# Minibinder variants against a Bacillales ABM domain-containing protein

Target sequence: MLVIQAKLEVQEDQIAAFLKEVEPLIVASREESGNISYKLTCAVENTTEFYMIEQWEDLAAIDAHNKSKHFQAFQAGVGSMLSAPPTIQVLSTLEGK

Starting binder: MKILKKEIDSNGYLVVTLEDDDGNEIIAIFIRDGDRYINLYWFYKKGKRKDKYFYFDDLPLDQ

Predicted structure:
Amino acid sequence: MLVIQAKLEVQEDQIAAFLKEVEPLIVASREESGNISYKLTCAVENTTEFYMIEQWEDLAAIDAHNKSKHFQAFQAGVGSMLSAPPTIQVLSTLEGK
Amino acid sequence: MKILKKEIDSNGYLVVTLEDDDGNEIIAIFIRDGDRYINLYWFYKKGKRKDKYFYFDDLPLDQ
């Protein structure tokens, strides 16, 4: 099982547009066969700081997700809404899966 | 699309700087899976996006 943490810093005046763009991404991503979970969170202390917290079965599932139309559409549209480049970490369990 | 630079970051990810056909620089990050690389994400270096979709499967990353 692999965990992705994707930090998305959103311009203050773009939050409503960002949330509208991200909803179809979340819905479609949760329907992928290799997806275990896909959740958008917000920092309590900084409401422009979002994290997508994702769990995937393996790297092949992540590869399929990154090539999907719903991810590519989001990726193409989101850049103008961000205040900084995204920061992404891929994490595994201590078991090395 | 042209590869401008390849490097391994402190997390062990392959970080590739690319130039699209319009001269814009892209950063693409890959993780190794056996004998190939899987793209984790990409972004334009200037923080803006264009209405282009990229698939990085054809890049010569296995050098």

The site combines a helical surface, running from target L59 to S80, with target P85 and P86 and the strand carrying target I88 and V90. The binder lays its fourth strand across it, flanked by neighbouring strands and loops. All structures and binding outcomes here are computed, not measured.

Each candidate is made from the current lead, initially the starting binder. Residues are the binder's unless marked as the target's.

## The fourth strand and nearby loops

Q: How should F43Y rank against the starting binder in predicted binding?

A: Above it, so it becomes the current lead. On the fourth strand, F43 rests against target P85 and P86, while tyrosine keeps only the latter. W42 gains contact with target F71, and R36 loses its salt bridge to target D63. The new hydroxyl has no evident partner, so the benefit may be indirect.

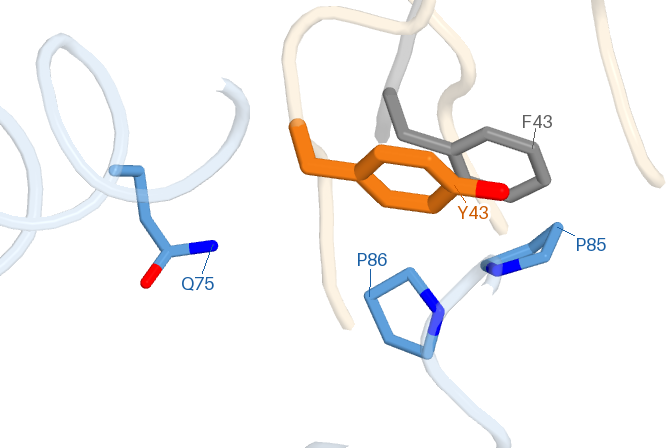
F43Y beside target Q75, P85 and P86, with the old side chain gray, the new one orange and target residues blue. These views use one predicted model apiece and draw its polar contacts as dashes; some don't hold up in repeat predictions, and the text doesn't count them.

Q: Does W42S+Y53T hurt predicted binding?

A: Yes, severely, and no reliable complex emerges. In the lead, strand residue W42 lies against target F71, Q72 and Q75, and loop residue Y53 against target K69 and Q72. Two small side chains probably cannot cover the same helical surface.

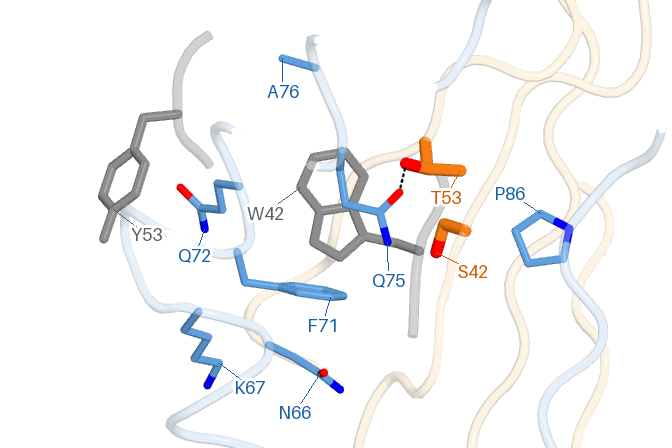
W42S+Y53T near target F71, Q72 and Q75.

Q: Assume N11S+R49M+Y53V+F54N is introduced. Is binding predicted to drop?

A: Yes, sharply, and the binder's placement becomes uncertain. Of these loop residues, N11 and R49 only graze the target, whereas the Y53 ring and F54 backbone both engage target Q72. Losing adjacent aromatics may unsettle that loop, though no mutation is tested alone.

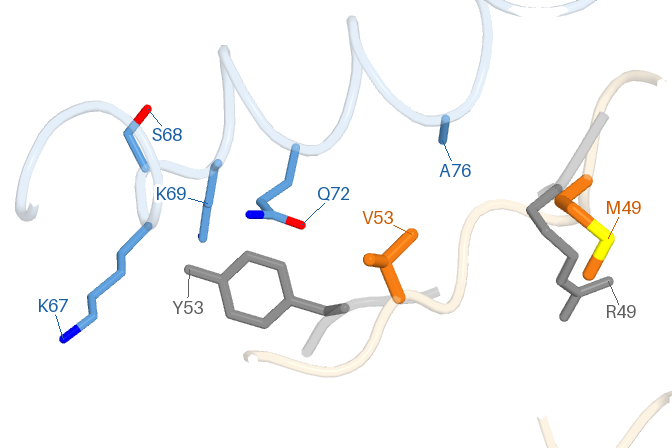
R49M+Y53V near target K69, Q72 and A76.

Q: Where does L40E rank in predicted binding?

A: Below the current lead, without a dependable pose. L40, on the fourth strand, touches target V90 and hydrogen-bonds through its backbone to target N66. Burying a carboxylate beside valine is likely to be costly.

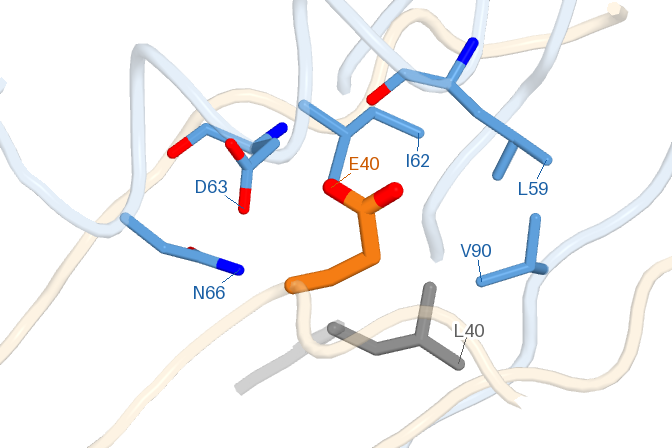
L40E, overlaid on the lead's pose, near target I62, N66 and V90.

Q: Is K50I+Y53Q expected to hurt binding?

A: No, it is predicted to help, and both mutations carry forward. K50 only brushes target A76, but I50 settles against it and adds a hydrogen bond between their backbones. Q53 gives up the tyrosine's contacts with target K69 and Q72. The new loop anchor may outweigh that loss.

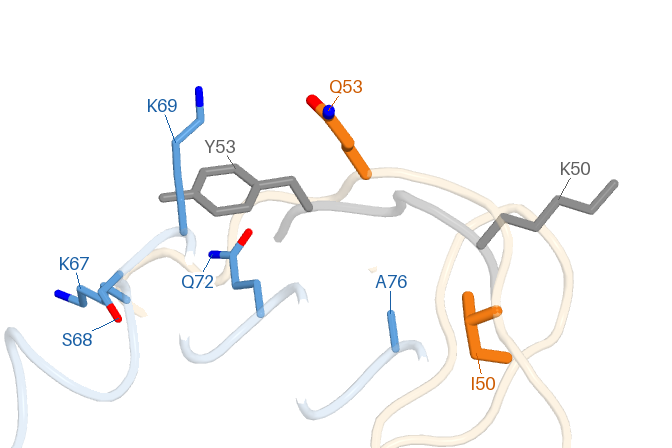
K50I+Y53Q near target K69, Q72 and A76.

Q: With G47Y, is binding predicted to drop?

A: Yes. G47 skims target G79 and S80, and tyrosine makes fuller contact with the serine. Hydrogen bonds shift elsewhere, with N39 losing those to target D63 and N66 while Y41 and W42 gain others. The loop may need glycine's flexibility more than extra contact.

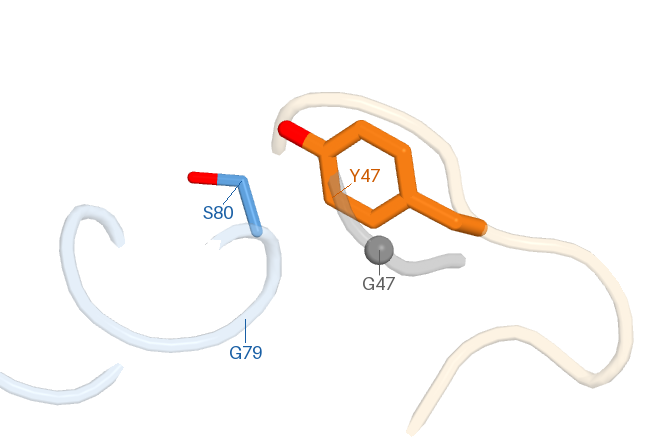
G47Y beside target G79 and S80.

Q: How should N11V+G47Y+K48N+F56Y rank against the current lead?

A: Far below it in predicted binding, with no convincing pose. These loop positions touch the target lightly or, for F56, not steadily, so lost contacts explain little. G47Y is unfavorable alone and may contribute here.

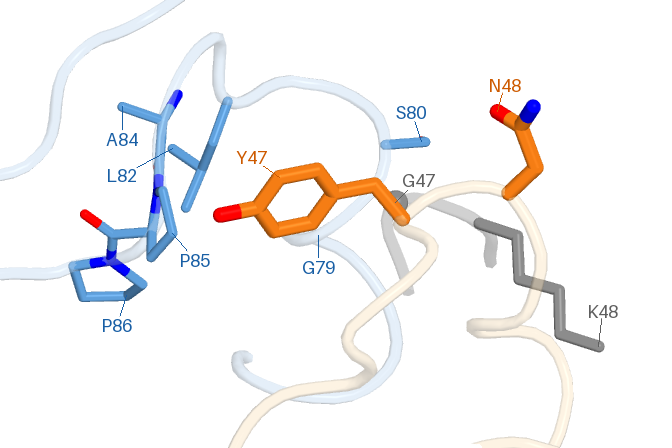
G47Y+K48N near target G79, S80 and P85.

## Around the target's strand and adjoining helix

Q: Does Y13L+Y41L+I50K+Q53Y hurt modelled binding?

A: No, it helps greatly, and this becomes the current lead. On the second strand, Y13 hydrogen-bonds to the backbone of target V90, whereas L13 leans on target I88. L41 keeps contact with target Q75, P86 and I88 but loses the tyrosine's hydrogen bond to that glutamine.

The other two mutations restore the starting residues, releasing target A76 and regaining target Q72. Two leucines plausibly fit the nonpolar patch around target I88 better than two tyrosines, but the credit belongs to the whole set.

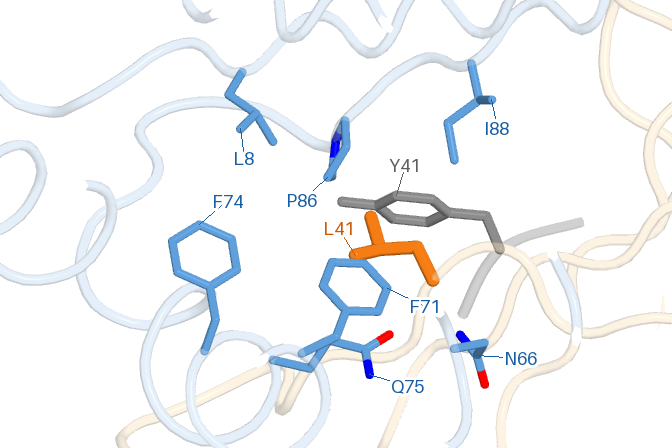
Y41L among target F71, Q75, P86 and I88.

Q: Suppose K48H+R49Y is introduced. Is binding predicted to fall?

A: No, it stays about level, and the lead is retained. H48 keeps the lysine's contact with target G77 and adds a hydrogen bond to its backbone, while position 49 still only grazes the helix. Such a peripheral bond may merely replace one to water.

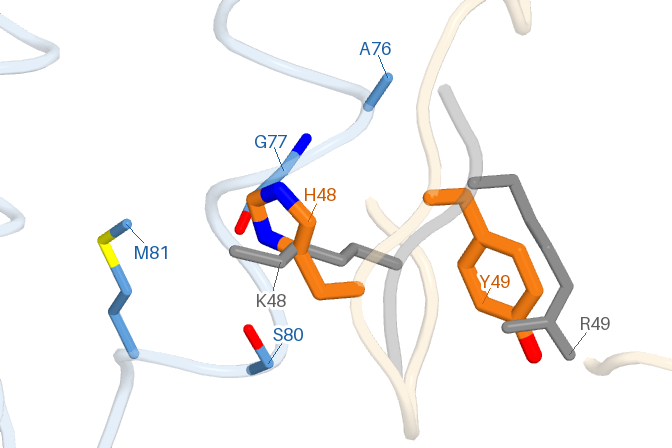
K48H+R49Y near target A76, G77 and S80.

Q: Where does L13F stand in predicted binding?

A: Below the current lead. Phenylalanine reaches target V90 as well as I88, but I29 loses target I88, and L41 loses target Q75 and P86. The larger ring seems to gain contact at its neighbours' expense.

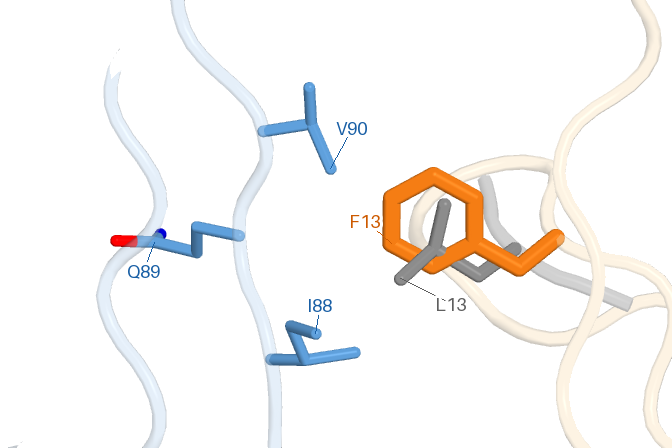
L13F beside target I88, Q89 and V90.

Q: Does L13R+R36H+L40P+Y43N weaken predicted binding?

A: Yes, drastically, leaving no trustworthy pose. The set replaces two leucines touching target I88, the arginine paired with target D63, and the ring against target G79 and P86. Proline also removes a backbone NH and may distort the fourth strand. Any of these could matter.

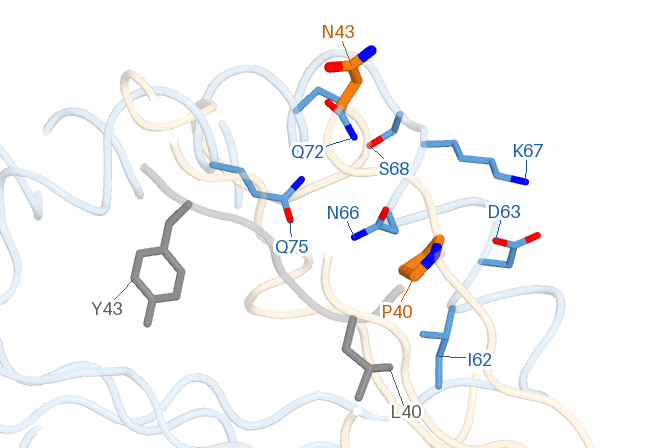
L40P+Y43N, overlaid on the lead's pose, near target I62, N66 and Q75.

Q: Assume L40Q is introduced. Is binding predicted to drop?

A: Yes, steeply, and the binder cannot be placed with confidence. L40 now sits against target I88 and V90. Since neutral glutamine is disfavored as well as glutamate, the likely problem is polarity on a hydrophobic patch, beyond charge alone.

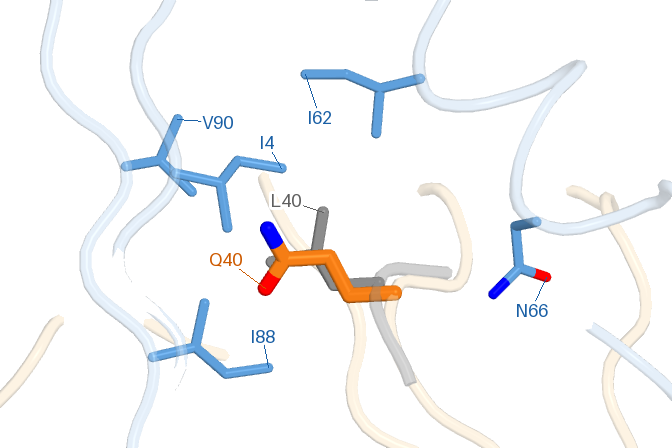
L40Q, overlaid on the lead's pose, near target I62, I88 and V90.

Q: How should L41Q+K48N+K52R+F54L rank in predicted binding?

A: Far below the current lead. Q41 still meets target P86 and I88 but loses target Q75, while the three loop positions keep their contacts. These small shifts hardly explain so large a fall, though a polar amide in leucine's nonpolar setting is one suspect.

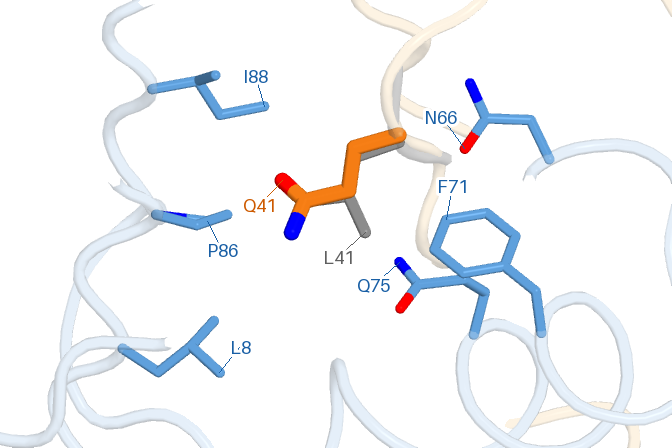
L41Q among target Q75, P86 and I88.

## Along the target's helices

Q: Is W42T+K52V expected to hurt binding?

A: Yes, predicted binding falls. W42 spreads over target Q72, Q75 and A76 and hydrogen-bonds to the first, whereas threonine keeps only the backbone's bond to target Q75. Position 52 makes little contact either way, so the missing indole is the likelier cause, although it is not isolated.

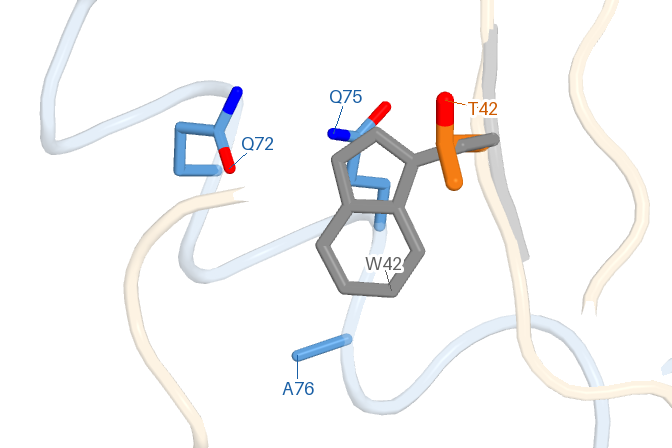
W42T beside target Q72, Q75 and A76.

Q: If Y55D is introduced, is binding predicted to drop?

A: No, it is predicted to rise, giving a new lead. Loop residue Y55 lies on target K67 and Q72, while aspartate only brushes the lysine. However, Y53 now contacts target K67 and bonds to its backbone, and R49 gains a backbone hydrogen bond with target A76. The smaller residue may let the loop settle, and its charge may suit the lysine.

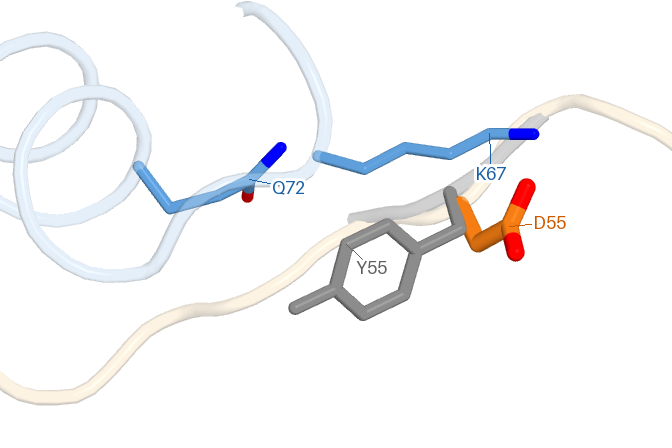
Y55D beside target K67 and Q72.

Q: Where does N39L rank in modelled binding?

A: Below the current lead. On the fourth strand, N39 hydrogen-bonds to target N66 through both backbone and side chain. Leucine preserves the packing and the backbone bond but has no side-chain amide to offer. L41 also loses target F71, Q75 and P86, suggesting that asparagine helps position the strand.

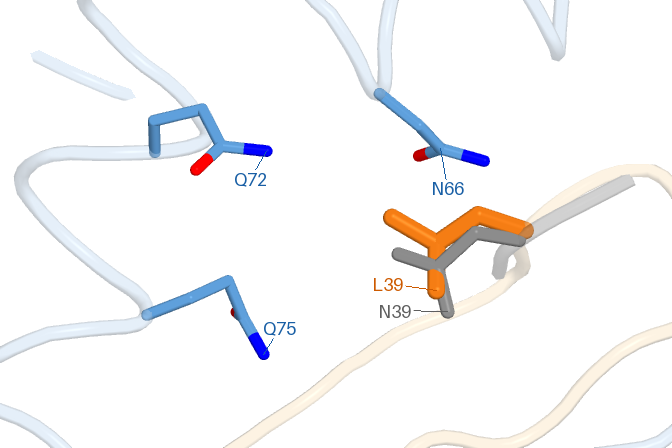
N39L near target N66, Q72 and Q75.

Q: Does D33Y+I38V+F54Q+D57Q hurt predicted binding?

A: Yes. Strand positions 33 and 38 still touch target L59, and the backbone at 54 still bonds to target Q72. But neutral Q57 gives up the salt bridge to target K67, and R36 loses its own to target D63. Weaker charge pairing is a plausible explanation.

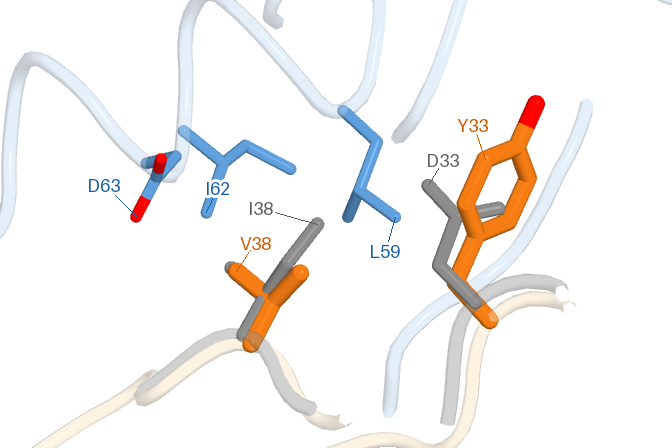
D33Y+I38V beside target L59, I62 and D63.

Q: Suppose L13I+L41R is introduced. Is binding predicted to fall?

A: Yes, heavily, with no credible pose. Both leucines touch target I88, and L41 also meets target F71, Q75 and P86. Arginine would put a charge in this largely nonpolar pocket, probably the greater disturbance, though isoleucine's different branching could contribute.

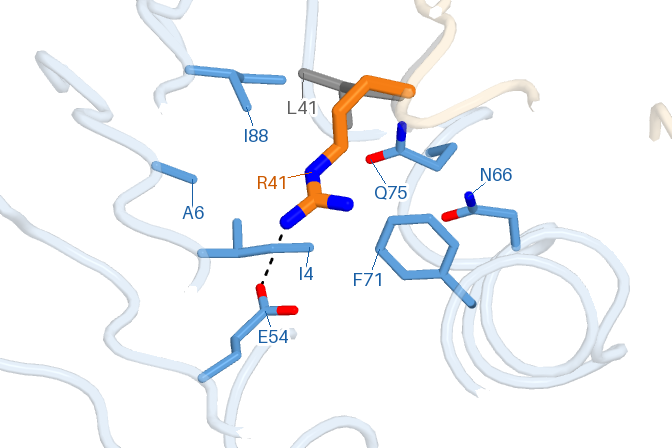
L41R among target F71, Q75 and I88.

Q: How should N39Y+F54V rank against the current lead?

A: Far below it in predicted binding, and the pose is uncertain. Tyrosine may be too bulky to reproduce the N39 bond to target N66. F54 bonds to target Q72 through its backbone, so valine might act through loop shape instead.

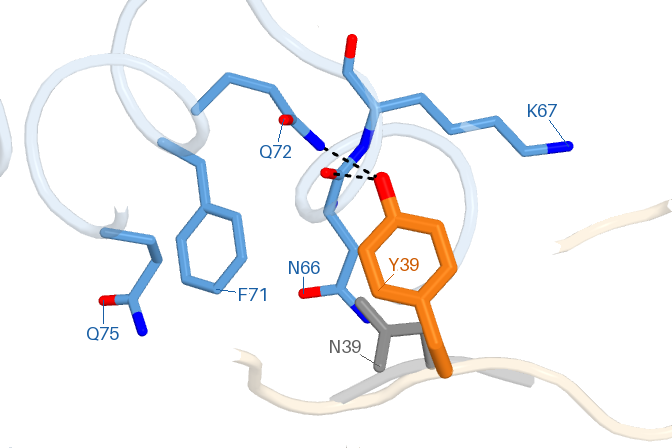
N39Y near target N66, F71 and Q72.

## The whole interface

The best design is the Y55D candidate, which differs from the start by Y13L+Y41L+F43Y+Y55D. Its predicted binding is far better than the start's, and its interface is modelled with confidence.

Final binder: MKILKKEIDSNGLLVVTLEDDDGNEIIAIFIRDGDRYINLLWYYKKGKRKDKYFDFDDLPLDQ

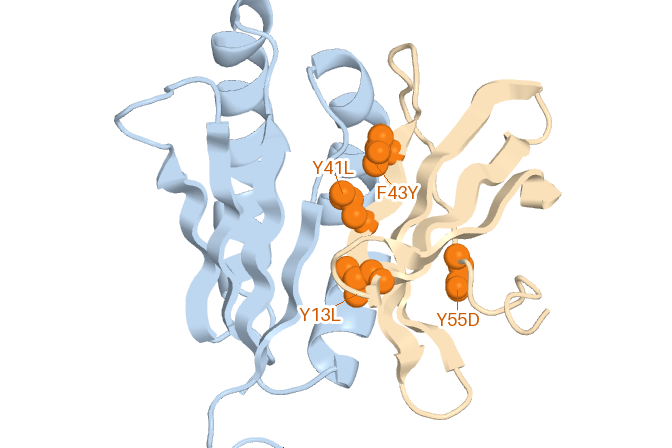
The final complex, with the target pale blue, the binder pale orange and side chains that differ from the start as orange spheres.

The predictions favor a nonpolar centre, with leucines at 13, 40 and 41 gathered around target I88 and supported by I29 and I31. Beside it, they favor tryptophan at 42 across target Q72, Q75 and A76, tyrosine at 43 against target P86, and asparagine at 39 to hydrogen-bond with target N66.

At the rim, the preferred design pairs R36 with target D63 and D57 with target K67. A small acidic residue is favored over tyrosine at 55, while Y53 and the backbones of R49 and F54 hold the loop against the helices.

The predictions argue against polar side chains at 40, phenylalanine at 13, leucine at 39 and tyrosine at 47. Less certainly, because the evidence comes from combined mutations, they also argue against polar or charged replacements for L41, small residues at 42 and loss of the rim's salt bridges.